Researcher: This site offers a helix with small and aliphatic side chains among charged ones, beside a strand edge with backbone groups available for hydrogen bonds. How does a nanobody satisfy both? The target is a BON domain-containing protein from Rhodothermus.

Target sequence: MTLGHSPSPSHTASDHALALRLARVLEQIPACAIHVYVVEGHVTLCGRVASEDVLTQLLERVRTTPGVRSVKSSVHVLSTTPPISPLGI

Starting nanobody: QVQLQESGGGLVQAGGSLRLSCAASGTSLSIYTMGWYRQAPGKQREWVAGISGSTIRAYADFVKGRFTISRDNAKNTVFLQMNSLKPEDTAVYYCNRLDEDIDHPDFPWGKGTQVTVSS

A model of the two together, with the target as the first chain:
Amino acid sequence: MTLGHSPSPSHTASDHALALRLARVLEQIPACAIHVYVVEGHVTLCGRVASEDVLTQLLERVRTTPGVRSVKSSVHVLSTTPPISPLGI
Amino acid sequence: QVQLQESGGGLVQAGGSLRLSCAASGTSLSIYTMGWYRQAPGKQREWVAGISGSTIRAYADFVKGRFTISRDNAKNTVFLQMNSLKPEDTAVYYCNRLDEDIDHPDFPWGKGTQVTVSS
Repeated sequence: MTLGHSPSPSHTASDHALALRLARVLEQIPACAIHVYVVEGHVTLCGRVASEDVLTQLLERVRTTPGVRSVKSSVHVLSTTPPISPLGI
Repeated sequence: QVQLQESGGGLVQAGGSLRLSCAASGTSLSIYTMGWYRQAPGKQREWVAGISGSTIRAYADFVKGRFTISRDNAKNTVFLQMNSLKPEDTAVYYCNRLDEDIDHPDFPWGKGTQVTVSS
């Protein structure tokens, strides 16, 4: 076999393309740090975003990306208000 | 001409860890979405992980949280941290651009780095 000339990830070709599309979409969303897992259009997200508005935007953009069949999210919002813990409550 | 050099592979027992590196010359990796791929004997190369910008990371499902892609643009290097390794992870690992067409003549594949996971 010729080294390194396989034209596609043969077992994940559609996942590869979806991952690329999602990476490009998510780069447009400021202040996010996201890990994306892809299998046959089923997308799992985890990581952090700056606010609830960013989370809403992120989820909408991911859901509407061509090839996405479902989205599962455990993305956390970074606090934009003083956290309760440092106040001793 | 872009040259990619993968390193960090080796023989490890199941459950073990390895950290792969991909160093580049002839281009700045910071301008690309980069990926890791693997190829087992007799099989086609398959996508493993990708990194876009500094904070967007994507993974094939078989990774299942065991691998982490990262990069250091100052060193022009991409990494793959591999934990909880399984025998089915045995393959030659390669880095390249994550793109719809991964066989560009201006961005040739490196030799790869062998990962062998024994049970």

Modeller: All structures and binding effects discussed here are computed, not measured. Numbering runs sequentially along each chain, without an antibody scheme. Initially, binder T55, R57 and Y59 in CDR2, with framework D61, pair backbone to backbone with target I34, V36 and V38. The binder's framework W47 and CDR3 L98 rest against the helix.

Researcher: Binder I56, in CDR2, touches target A23 and L26. What does I56L do?

Modeller: It is predicted to destabilize the complex, so isoleucine stays. No reliable binding pose emerges. Since the two residues are the same size, branching may matter against this part of the helix.

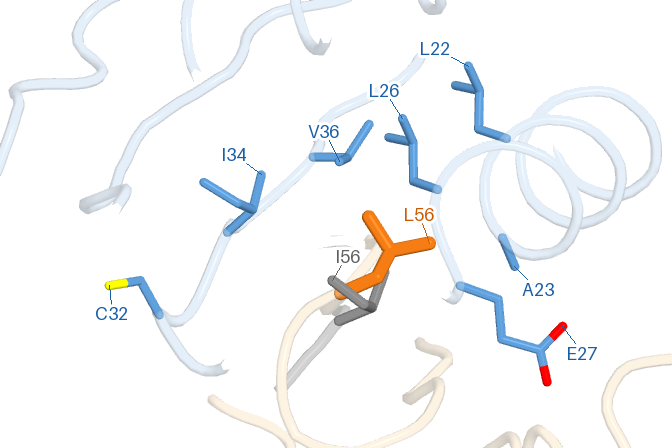
I56L near target A23, L26 and I34, with the old side chain gray, the new one orange and target residues blue. Each close-up shows one of several predicted models, with close polar atoms joined by dashes; the discussion ignores those that don't recur across predictions.

Researcher: Binder S52, also in CDR2, hydrogen bonds to target E27. What about S52T?

Modeller: The predicted effect is neutral, and serine remains. Threonine touches target A23 and E27 without that hydrogen bond, and binder T55 loses its backbone bond to target I34. Gains and losses may cancel.

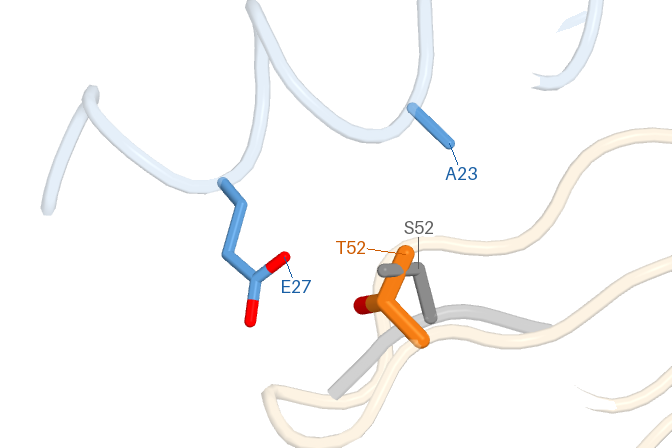
S52T beside target A23 and E27.

Researcher: In M34I+A58I+D99S, binder M34 in CDR1 has no lasting contact, A58 in CDR2 grazes target A19 and V36, and D99 in CDR3 makes a salt bridge to target R24 and a backbone bond to H16. How does it fare?

Modeller: It is predicted to stabilize the complex and becomes the best design so far. Binder I58 nestles against target A19, L22, A23 and V36. Binder S99 keeps only the backbone bond, and position 34 still makes no lasting contact. Binder Y37 and E100 gain contact with target H16 and L20, respectively. Filling the hydrophobic space between helix and strand plausibly helps, but no change is isolated.

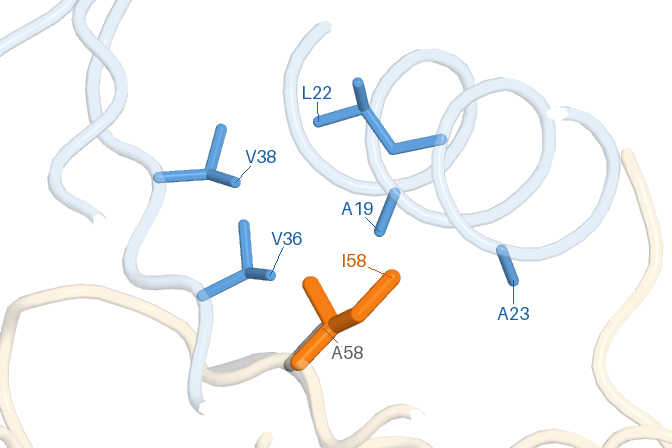
A58I among target A19, L22, A23 and V36.

Researcher: What of S54H+I58W+Y59W? In CDR2, S54 skims target E27, I58 fills that space, and Y59 lies against target H35 and Y37.

Modeller: The predicted effect is strongly negative, and the variant is dropped. It has no dependable pose. Two tryptophans might crowd the paired strands, though any of the changes could be responsible.

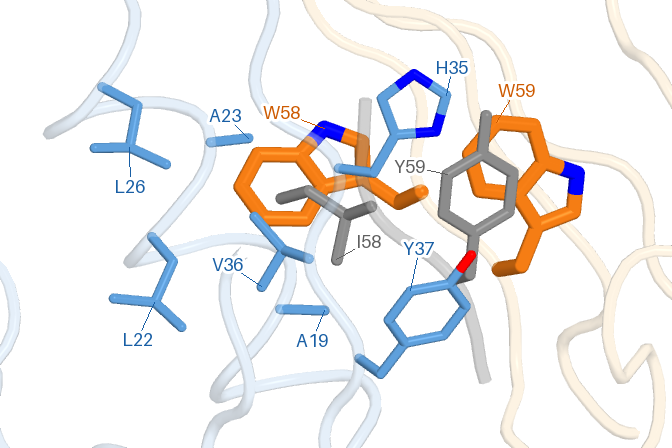
I58W and Y59W near target A19, L22, H35 and Y37.

Researcher: And Y59N alone, removing the ring that touches target H35 and Y37?

Modeller: That is predicted to destabilize the complex, so tyrosine stays. Asparagine preserves the backbone bonds to target V36 and V38 and touches Y37, but loses H35. Since the pairing survives, the side chain seems to matter too.

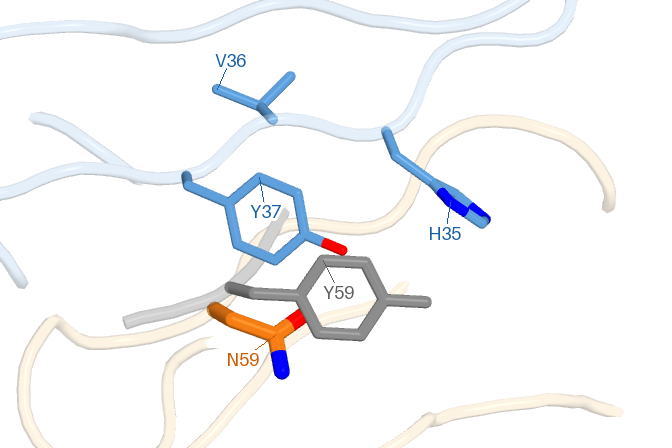
Y59N beside target H35, V36 and Y37.

Researcher: How does Y59H compare at the same spot?

Modeller: Predicted stability is about unchanged, and it is not adopted. Histidine makes the same contacts as asparagine, so losing target H35 cannot by itself explain the asparagine result.

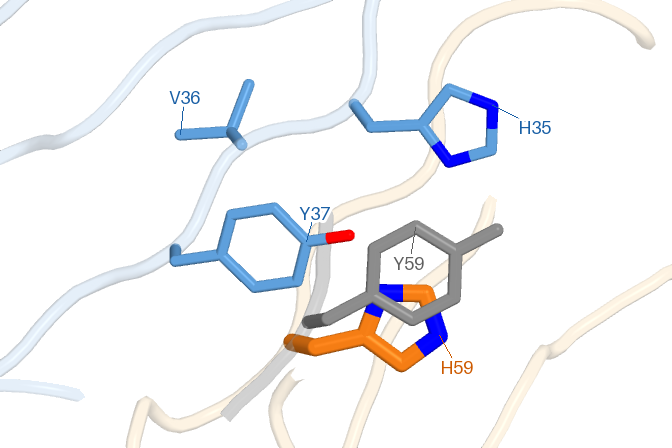
Y59H beside target H35, V36 and Y37.

Researcher: Y59N+L98I+S99P also alters CDR3, where L98 touches target H16 and L20, and the S99 backbone bonds to H16. What follows?

Modeller: The predicted effect is negative, and none is kept. Binder N59 loses the backbone bond to target V38, while I98 and P99 both lose target H16. Proline lacks an amide hydrogen and restricts the loop, which may contribute, but Y59N is already unfavorable alone.

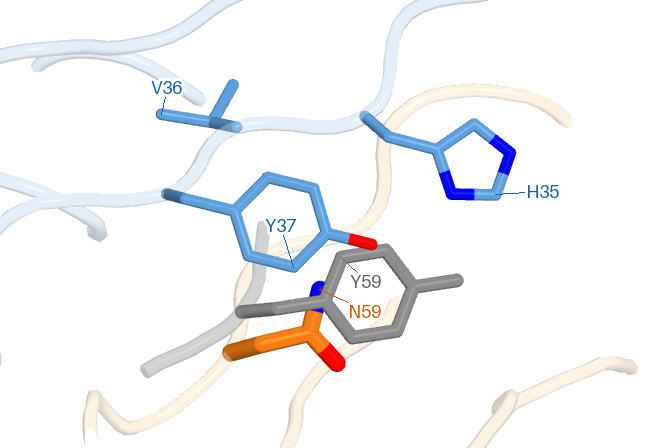
Y59N from the combined variant, with target H35, V36 and Y37.

Researcher: What if Y59T replaces the ring against target H35 and Y37?

Modeller: The prediction is essentially level, so tyrosine remains. Threonine retains the backbone pairing and contact with target Y37. Its preference for strands may compensate for its smaller surface; an aromatic ring appears dispensable.

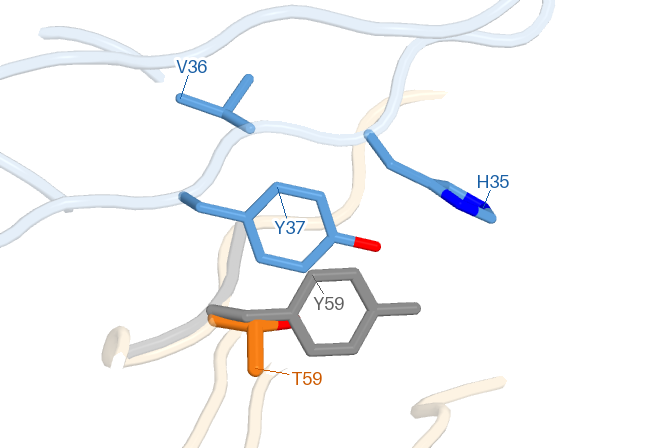
Y59T beside target H35, V36 and Y37.

Researcher: Consider S54V+Y59R+I102R. Binder S54 is near target E27, Y59 lies along the strand, and I102 in CDR3 rests on target H16.

Modeller: This variant is predicted to destabilize the complex greatly and is set aside. Its placement is too uncertain to assign contacts. Burying charged arginines could be costly, but the individual effects cannot be separated.

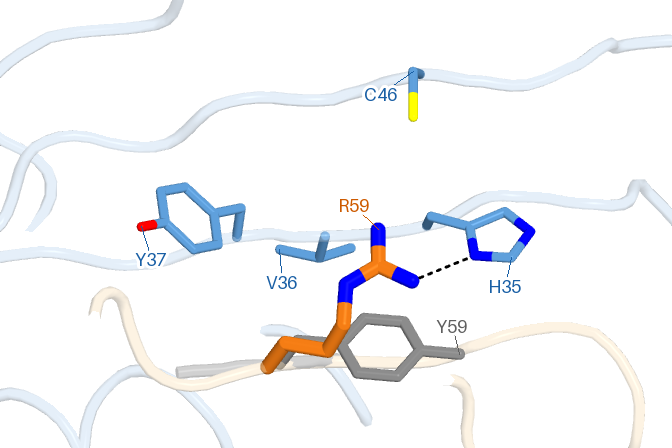
Y59R near target H35, V36, Y37 and C46.

Researcher: And I56D+L98I+S99T? Binder I56 now touches target L26, while L98 and S99 both meet target H16.

Modeller: A large negative effect is predicted, and the best design so far stands. No trustworthy pose results. Aspartate beside a hydrophobic leucine is a reasonable suspect, although the CDR3 changes may share the blame.

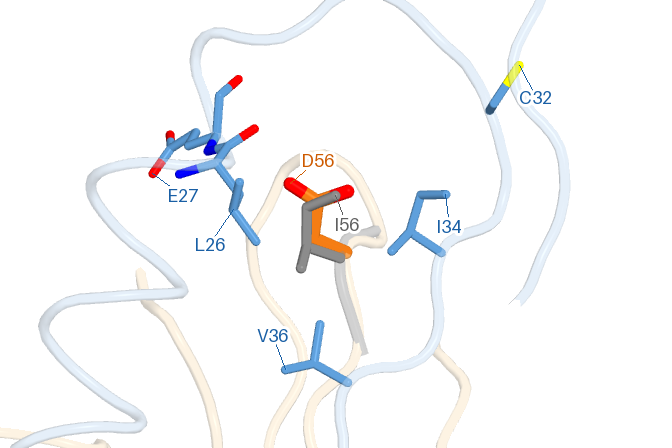
I56D laid onto the earlier design's pose, near target L26, E27 and I34.

Researcher: S54D+Y59R+I102V returns to the binder residues by target E27, the strand and H16. What happens?

Modeller: The predicted effect is strongly negative, so it is discarded. The pose is again unresolved. Aspartate might repel target E27, and valine might fall short of H16, but this variant establishes neither.

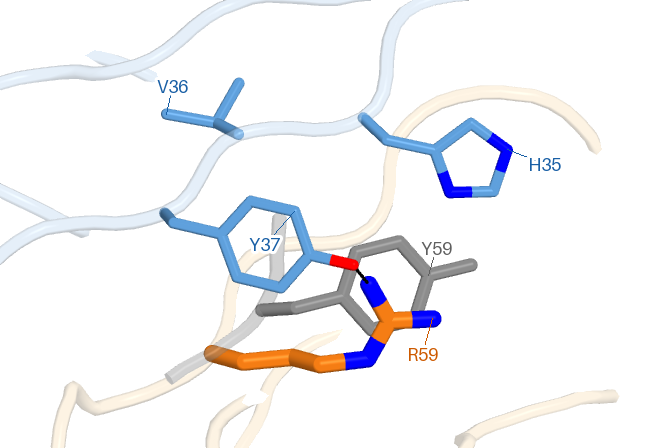
Y59R beside target H35, V36 and Y37.

Researcher: What does S54T do alone, given that serine only brushes target E27?

Modeller: It is predicted to stabilize the complex and is carried forward. Threonine itself has no persistent target contact, but binder T33 gains a hydrogen bond to target E27, and binder T55 one to the backbone of target C32. The benefit may come indirectly, through loop shape.

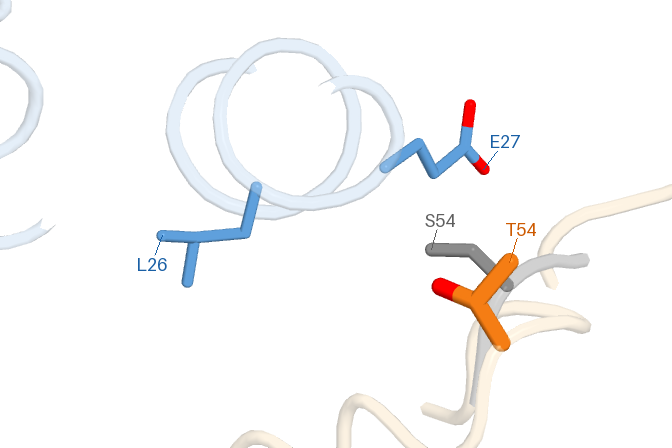
S54T near target L26 and E27.

Researcher: Binder S52 still hydrogen bonds to target E27. How does S52F fare?

Modeller: The predicted effect is negative, so serine stays. Phenylalanine touches target A23 and E27 without the hydrogen bond. Threonine makes that trade at no evident cost, suggesting that the ring's bulk is the difficulty.

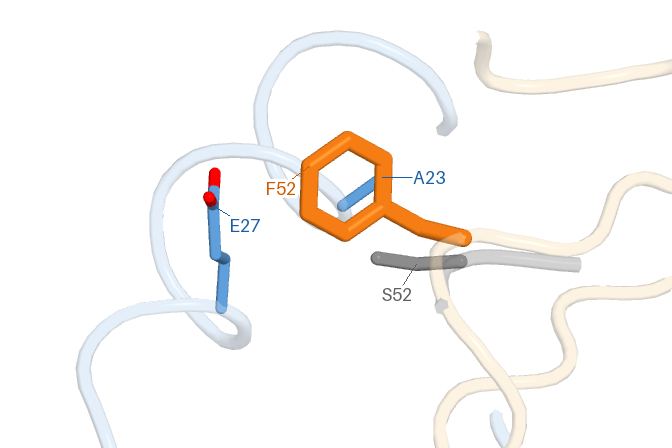
S52F beside target A23 and E27.

Researcher: What about I102V alone, shortening the binder side chain on target H16?

Modeller: It is predicted to destabilize the complex severely, and isoleucine is retained. Valine has no lasting target contact, so isoleucine's extra carbon probably supplies the reach to H16. This change could also account for much of the loss with S54D+Y59R+I102V.

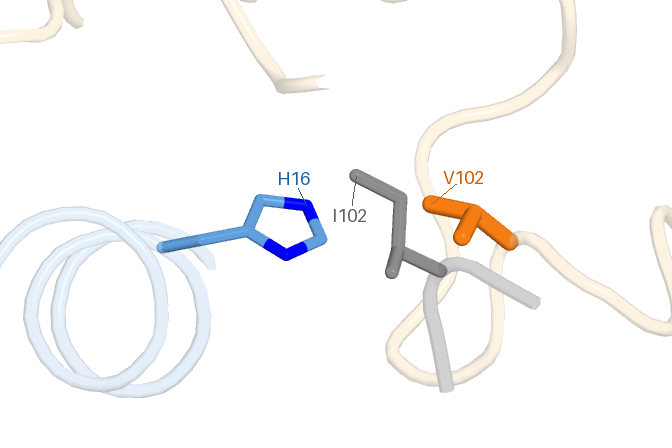
I102V beside target H16.

Researcher: Binder D103 in CDR3 touches target H5 at the start but has no regular partner in the best design so far. What does D103P do?

Modeller: The predicted effect is positive, and proline is kept. It has no regular partner either, and binder S99 loses its backbone bond to target H16, so the contacts do not explain the gain. Proline might stiffen the loop in a useful shape.

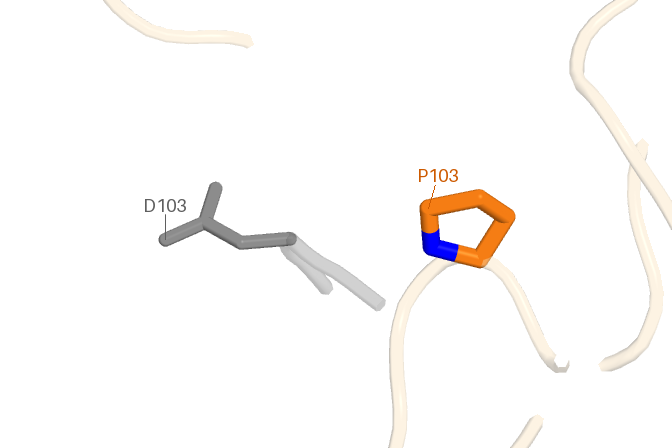
D103P with the old binder laid onto the new pose and no target residue close enough to draw.

Researcher: And S52A, removing the binder hydroxyl that bonds to target E27?

Modeller: That is predicted to stabilize the complex, and it is adopted. Alanine gives up the bond and sits against target A23. With threonine neutral and phenylalanine unfavorable, this spot seems to suit a small nonpolar group. A hydrogen bond may earn little when its partners must first shed water.

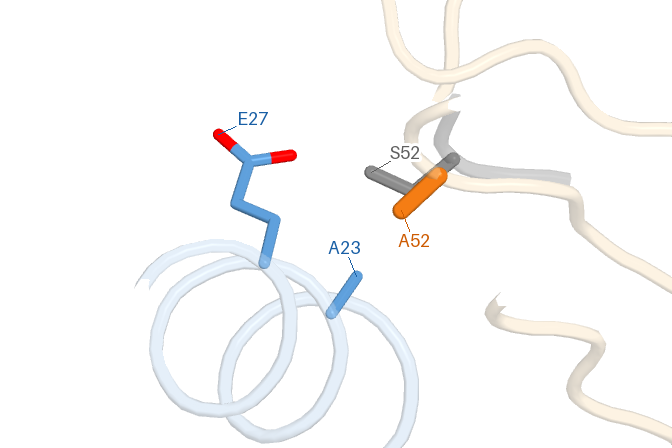
S52A beside target A23 and E27.

Researcher: Which design is best overall?

Modeller: The one carrying M34I+S52A+S54T+A58I+D99S+D103P. It is predicted to form a far more stable complex than the start, with a confidently modelled interface.

Final nanobody: QVQLQESGGGLVQAGGSLRLSCAASGTSLSIYTIGWYRQAPGKQREWVAGIAGTTIRIYADFVKGRFTISRDNAKNTVFLQMNSLKPEDTAVYYCNRLSEDIPHPDFPWGKGTQVTVSS

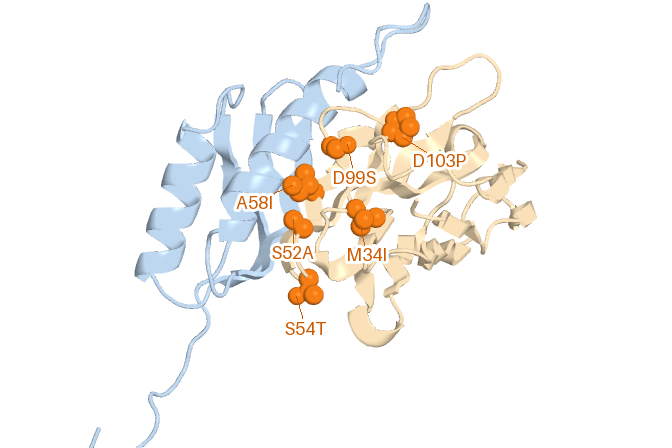
The whole final complex, with the target pale blue, the binder pale orange and side chains that differ from the start as orange spheres.

Researcher: What does this target want from a binder?

Modeller: The predictions favor backbone pairing from binder T55, R57, Y59 and D61 to target I34, V36 and V38. Binder position 59 accepts tyrosine, histidine or threonine. Beside that pairing, they favor closely fitted nonpolar groups: alanine at 52 against target A23, isoleucine at 56 against target L26, and isoleucine at 58 between helix and strand, though its benefit appears only in combination.

Target H16 is surrounded by the binder's aromatic Y37 and W47 and aliphatic L98 and I102, while binder E100 offers a negative charge to target R24. Threonine at binder 54 and proline at 103 are favored without lasting contacts of their own.

In the binder, the predictions argue against a bulky ring at 52, leucine at 56, asparagine at 59 and especially valine at 102. Combinations placing tryptophans at 58 and 59, or new charges at 56 or 59, also fare badly, although the responsible changes remain uncertain.